# Side-chain swaps in a minibinder against a Staphylococcaceae oxidoreductase

A methionine on one of the target's helices stood out at this site, with aromatic and alanine side chains of the binder gathered around it. The target was an SDR family NAD(P)-dependent oxidoreductase from Staphylococcaceae, and the binder a helical protein of 71 residues. Every structure and binding outcome here came from computation rather than experiment.

Target sequence: MANPKRILVTGATRGMGKEISKVLAEKGYHVILGARSLQDGQSIVKELESKGLSVSTVQLDVTDINSVQNAVQEINALDILINNAGIALEASSPSKLDVTKVKNEFDVNVFGVINVTSAILPLLQKEKEAKIINMSSMMGSLNSALDKDSIVYGASVAGYQSSKAALNMYSIQLSKELEKEGYNISIDLVDPGMVATEFGGLDPETAKKMGARSVDEGIKRVIELVEQDKINKNITFTNNDGVVPW

Starting binder: RNIVDYVEKNPRVPSSELTYAYYAVLNESPEEKIETLEKLRQVVREKYKDPKLREESVKAVEAWIDYFKAQ

Backbone model:
Amino acid sequence: MANPKRILVTGATRGMGKEISKVLAEKGYHVILGARSLQDGQSIVKELESKGLSVSTVQLDVTDINSVQNAVQEINALDILINNAGIALEASSPSKLDVTKVKNEFDVNVFGVINVTSAILPLLQKEKEAKIINMSSMMGSLNSALDKDSIVYGASVAGYQSSKAALNMYSIQLSKELEKEGYNISIDLVDPGMVATEFGGLDPETAKKMGARSVDEGIKRVIELVEQDKINKNITFTNNDGVVPW
Amino acid sequence: RNIVDYVEKNPRVPSSELTYAYYAVLNESPEEKIETLEKLRQVVREKYKDPKLREESVKAVEAWIDYFKAQ
């Protein structure tokens, strides 16, 4: 019997991260739930294990270097990293941004991804092939932000948008480094769309009434990328409908 | 205003993509938010040809109007 591929999901105790973890475990993967609260992660593991699924959890606060290092020490081998943890806090116009809130957005959406990815990378480098999937957003597309014919053009949450653009650039540069060094590690960025659990300040039921995408719709592209057999060295930025312009 | 023009030119935008209108109006004054969303609702009512998509999209925009009026 072949060993299942092992997947770490950050922000795995709610929303998309929880559903990604559940669906991948149902598909036969071993999923390690990265949880800020170990107790919350353990509750989910107990639930999923009662259904016969292969899951585990580690305490993981992406903004805390010590938490990240401790989590990595608990992981023996890893095939796939899903950087799902993310927040959106600041909605003021660009000229009136609260820099403290923007810093907090960057702490999770950019620095947290760098913290986890840097610490995990040695585990991925040991494998014949590995994947990094970063949860980004069409809101971070510079081209879409400038395109008057894009639905994103009129939207302005510049702190969050800037964090996702920064994530995209970091991911591009890491992809080039890994290819140059000869590692068989793909990096892909996903736009999940406007998902109910990520629609700030609203409960998911109200957000769905306002047109927000269901969680199971939001995770489809991530699941598809995990299941692809072929490692693509060219980094992609995609959603359920295809290519998202950078 | 851009979101209203976009939908008028693209009268088949699914309700899940119309949620970007939330972020388009977020920085507007309370009165401007309502005005923009009422214009959007009218464009959806007038331009969407698929009755199911039209009904879904009107309901979504009305939910936003109700949300912002309650603020």

Each mutant was made from the running best, initially the starting binder, and compared with it.

## T19M

Binder Thr19, in helix 2, lay against target Met194, Gly211 and Ala212. It was swapped for methionine, with no net effect on predicted binding. Met19 touched target Met194 and Met210, apparently trading one set of contacts for a comparable one. Threonine stayed.

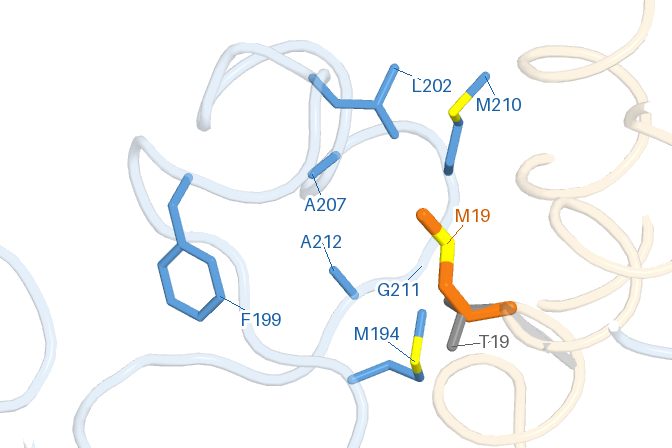
T19M, with the old side chain in gray, the new one in orange, and target residues including Met194, Met210 and Ala212 in blue. Throughout, dashed lines are the polar contacts of just the one model drawn; a bond that most other predictions lack is treated as absent in the text.

## N2Y

Binder Asn2, in helix 1, hydrogen-bonded to the backbone of target Lys148 and Gly154 and touched Tyr153 and Gly154. Tyrosine here was predicted to be binding-neutral and was not kept. It contacted only target Tyr153, suggesting that the hydrogen bonds had contributed little.

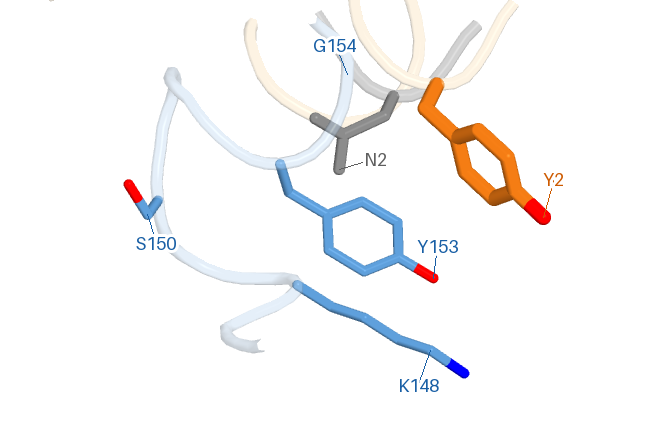
N2Y beside target Lys148, Tyr153 and Gly154.

## A24L

Binder Ala24, in helix 2, rested on target Gly154. Carrying A24L, the binder was severely impaired in predicted binding relative to the running best. No reliable pose emerged, but a plausible reason is that leucine could not fit so close to the target's loop.

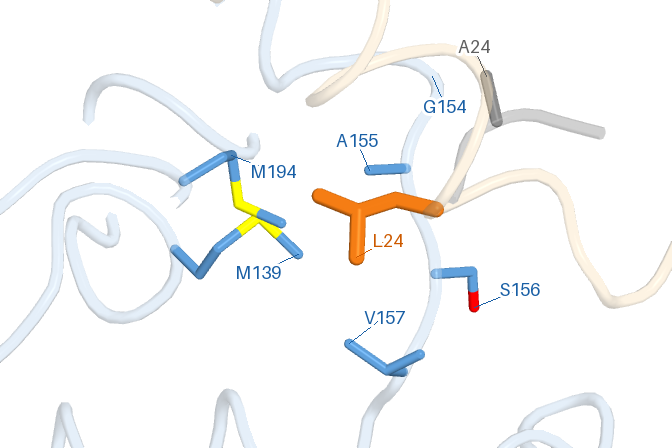
A24L laid onto the earlier design's pose, near target Gly154, Ala155 and Ser156.

## A60R

Binder Ala60, in helix 4, touched target Met210. It was changed to arginine, and predicted binding declined. The mutant could not be placed with confidence, though a long, charged side chain may be ill suited to a close approach to nonpolar methionine.

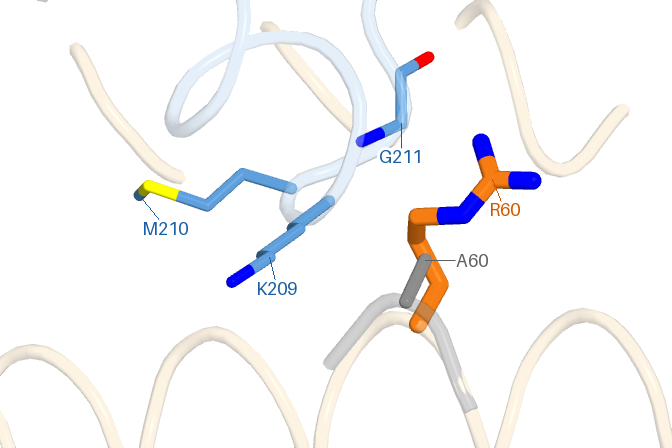
A60R with target Lys209, Met210 and Gly211.

## I3V+Y6R

In binder helix 1, Ile3 contacted target Ile151, while Tyr6 lay along target Asp149, Ser150 and Ile151. Together, I3V+Y6R was predicted to hinder binding. The pose was uncertain. Nonpolar cover for target Ile151 may have been lost, but neither swap could be blamed alone.

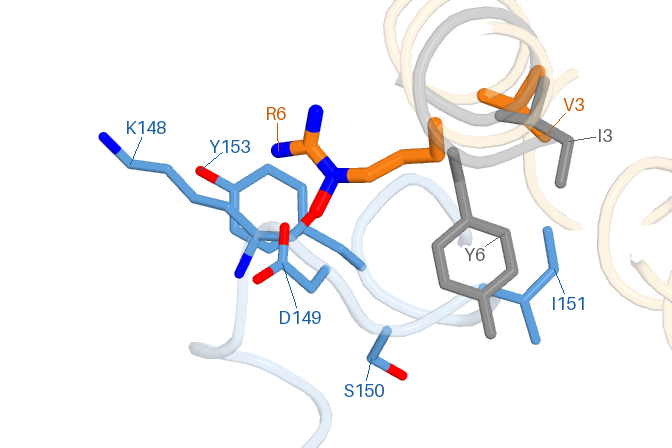
I3V+Y6R by target Asp149, Ser150 and Ile151.

## W64M

Binder Trp64, in helix 4, leaned on target Met210 and hydrogen-bonded to its backbone. With W64M, the binder was greatly improved in predicted binding and became the running best.

Met64 still touched target Met210, though without the hydrogen bond. Meanwhile, binder Thr19 left target Gly211, met the Met210 residue and formed hydrogen bonds to the backbone of Met210 and Ala212. Replacing the rigid indole with a slimmer, flexible side chain probably let helix 2 settle more favorably. A swap's effect can show up at a residue on another helix.

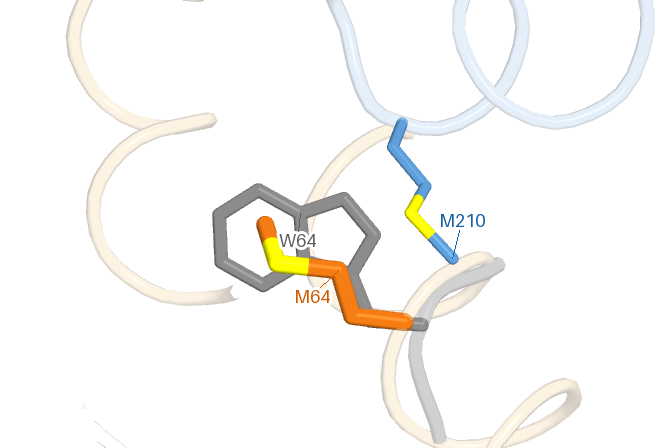
W64M next to target Met210.

## T19W

Binder Thr19 now made those backbone hydrogen bonds and touched target Met194, Met210 and Ala212. Tryptophan was put in its place, and a predicted impairment followed. Trp19 additionally reached target Leu202 and Ala207, but the hydrogen bonds disappeared and binder Tyr23 lost contact with target Phe199. The large ring may have crowded its neighbors, so wider contact need not mean a better fit.

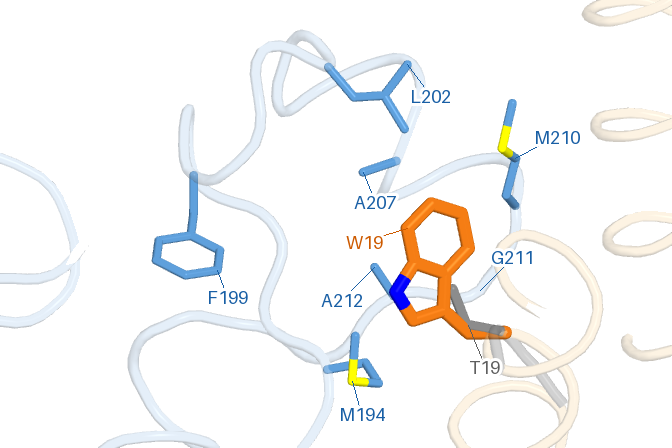
T19W among target Met194, Leu202, Ala207 and Met210.

## Y20F

Binder Tyr20, in helix 2, sat against target Met139, Ile151, Val152 and Met194. Y20F was computed to be binding-neutral, so tyrosine remained. Phenylalanine preserved these contacts and added target Met138, implying that this nonpolar patch had little use for the hydroxyl.

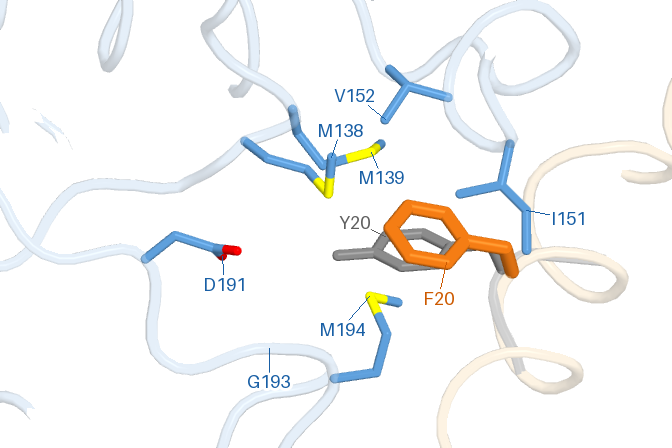
Y20F with target Met138, Met139, Ile151, Val152 and Met194.

## Y6K+N27V

Binder Tyr6 covered target Asp149 through Ile151, while binder Asn27, in a loop, touched target Ser93 and hydrogen-bonded to the backbone of Ser93 and Ser156. Carrying Y6K+N27V, the binder fell far below the running best in predicted binding. There was no trustworthy pose to inspect. Valine's side chain cannot form hydrogen bonds, and lysine puts a charge in place of a ring, so either or both could have mattered.

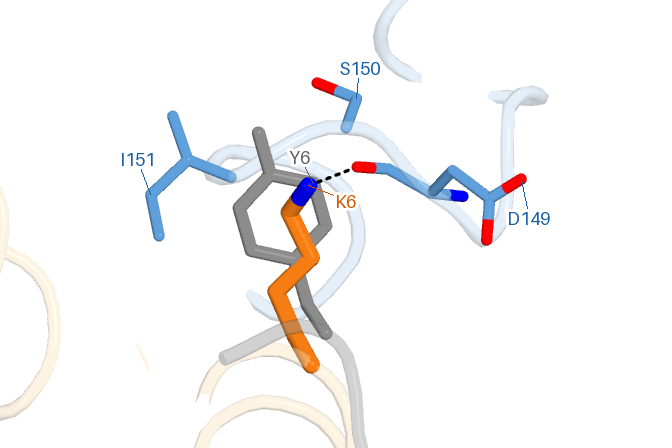
The Y6K swap near target Asp149, Ser150 and Ile151.

## N2P+T19M

In the running best, binder Asn2 touched only target Tyr153, and binder Thr19 retained its hydrogen bonds to target Met210 and Ala212. The binder was changed by N2P+T19M. Predicted binding was enhanced, and both swaps were carried forward.

Pro2 rested on target Tyr153 and Gly154, and Met19 spread across target Met194, Ala207, Met210 and Ala212. Binder Tyr23 gained a backbone-to-backbone hydrogen bond with target Ser156 while losing Ala155 and Phe199. Proline often suits the start of a helix, and methionine suits nonpolar surroundings. T19M alone had been neutral, but that was with binder Trp64 present, so the credit could not be divided.

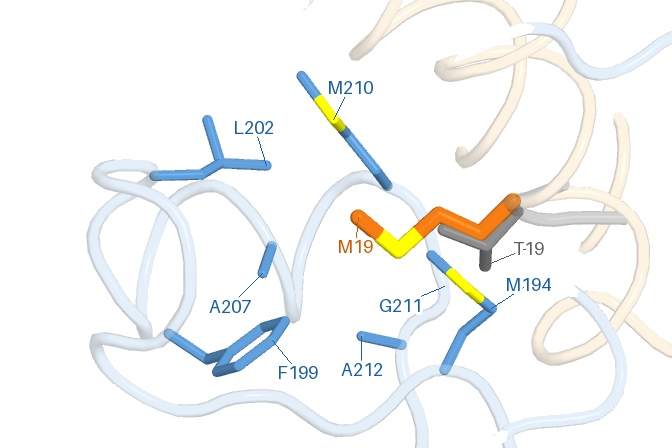
The T19M swap among target Met194, Ala207, Met210 and Ala212.

## N27P+M64Q

Binder Asn27 touched target Ser93 and bonded to the Ser156 backbone, while binder Met64 lay against target Met210. N27P+M64Q was predicted to hinder binding severely. With no dependable pose, the cause remained open. Proline lacks asparagine's hydrogen-bond donors and constrains the loop, while glutamine brings a polar amide to a nonpolar contact.

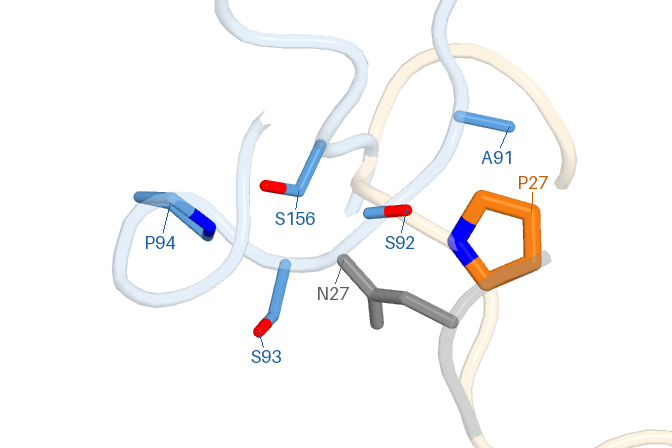
The N27P swap laid onto the earlier design's pose, near target Ser93, Pro94 and Ser156.

## S15P

Binder Ser15, early in helix 2, only grazed target Met210 and Gly211. With S15P, the binder was improved in predicted binding and took over as the running best.

Pro15 was just as peripheral. Elsewhere, binder Tyr23 regained target Ala155 and binder Asn27 added a hydrogen bond to target Ser156, although binder Ser16 lost target Arg213. The benefit was probably indirect, perhaps because proline stiffened the start of the helix in a useful orientation.

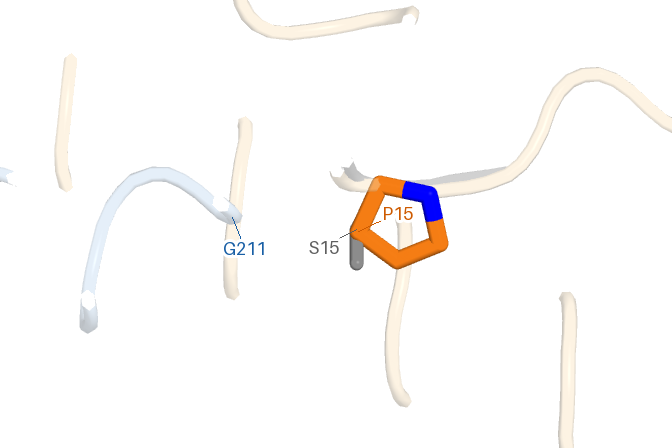
S15P near target Gly211.

## M19A

Binder Met19 contacted target Met194, Ala207, Met210 and Ala212. It was trimmed to alanine, with no net effect on modelled binding, and the swap was not kept. Ala19 reached only target Met194, but binder Tyr22 and Leu26 picked up target Phe199 and Ala91, respectively. These gains may have offset the losses here and at binder Tyr23 and Tyr67.

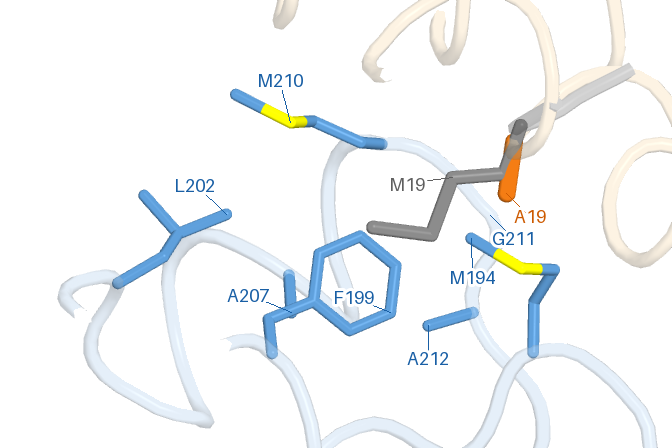
M19A with target Met194, Phe199, Ala207 and Met210.

## Y6L

Binder Tyr6 still lay along target Asp149, Ser150 and Ile151. Leucine here was binding-neutral in the prediction, leaving the running best unchanged. Leu6 gave up target Ser150 but held Asp149 and Ile151, suggesting that an aliphatic side chain could do the ring's job.

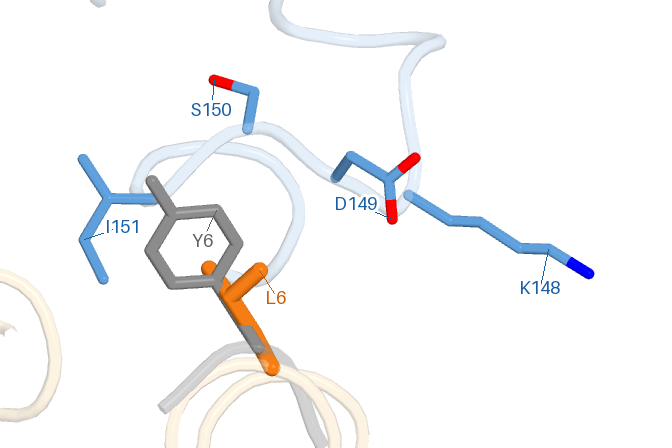
Y6L beside target Asp149, Ser150 and Ile151.

## S16L

Binder Ser16, in helix 2, shared a backbone-to-backbone hydrogen bond with target Gly211. Carrying S16L, the binder was impaired in predicted binding relative to the running best. Leu16 touched target Met194, Ala212 and Arg213, but the hydrogen bond was gone. Its bulk probably disturbed the close approach of the two backbones.

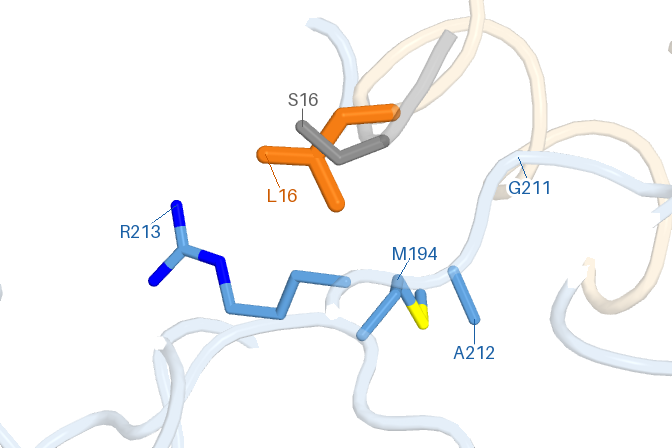
S16L among target Met194, Gly211, Ala212 and Arg213.

## Y6I+Y23F

Binder Tyr6 bordered target Asp149 through Ile151. Binder Tyr23, in helix 2, nestled against target Met139, Ala155, Val157 and Met194, with its backbone bonded to Ser156. The swaps Y6I+Y23F had no net effect on computed binding and were not retained. Ile6 kept target Asp149 and Ile151, and Phe23 preserved all of its predecessor's contacts, so both hydroxyls appeared dispensable.

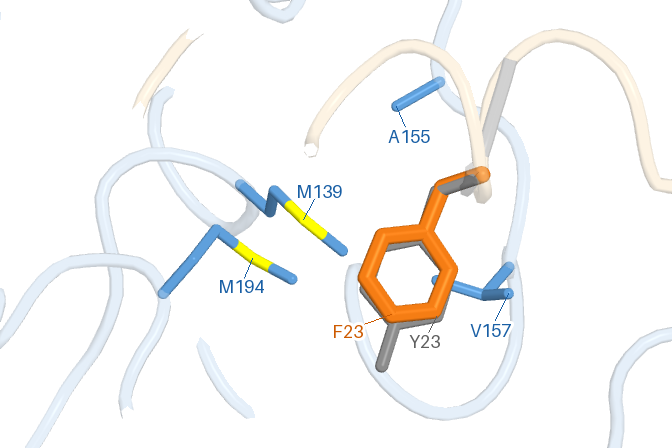
The Y23F swap with target Met139, Ala155, Val157 and Met194.

## The final design: N2P+S15P+T19M+W64M

The overall best carried these four swaps. Its predicted binding was far better than the starting binder's, and its interface was modelled with confidence.

Final binder: RPIVDYVEKNPRVPPSELMYAYYAVLNESPEEKIETLEKLRQVVREKYKDPKLREESVKAVEAMIDYFKAQ

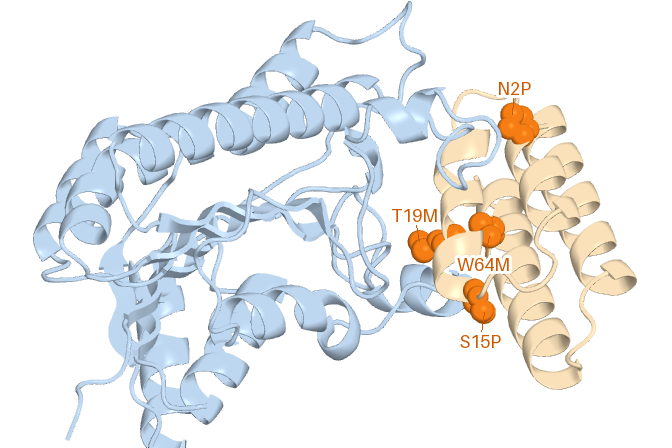
The whole final complex, with the target in pale blue, the binder in pale orange and the side chains that differ from the start as orange spheres.

## What this target wants from a binder

The predictions favored nonpolar cover for the target's methionines. Aromatic rings at binder positions 20 and 23 covered target Met139 and Met194, with tyrosine and phenylalanine serving similarly. Around target Met210, methionine was much preferred to tryptophan at binder position 64, alongside small Ala60 and Ala63 and aromatic Tyr22 and Tyr67.

Near the target's loops, the favored designs kept binder Ser16 and Ala24 small and retained Asn27 for hydrogen bonding. They also had proline at binder positions 15 and 2, although only Pro15 was tested alone. Binder position 6 accepted tyrosine, leucine or isoleucine, and position 19 accepted threonine, methionine or alanine.

The predictions argued against leucine at binder positions 16 and 24, tryptophan at 19 and arginine at 60. A positive charge at 6, valine at 3, glutamine at 64 and replacement of Asn27 also call for caution, though each was seen only as part of a pair.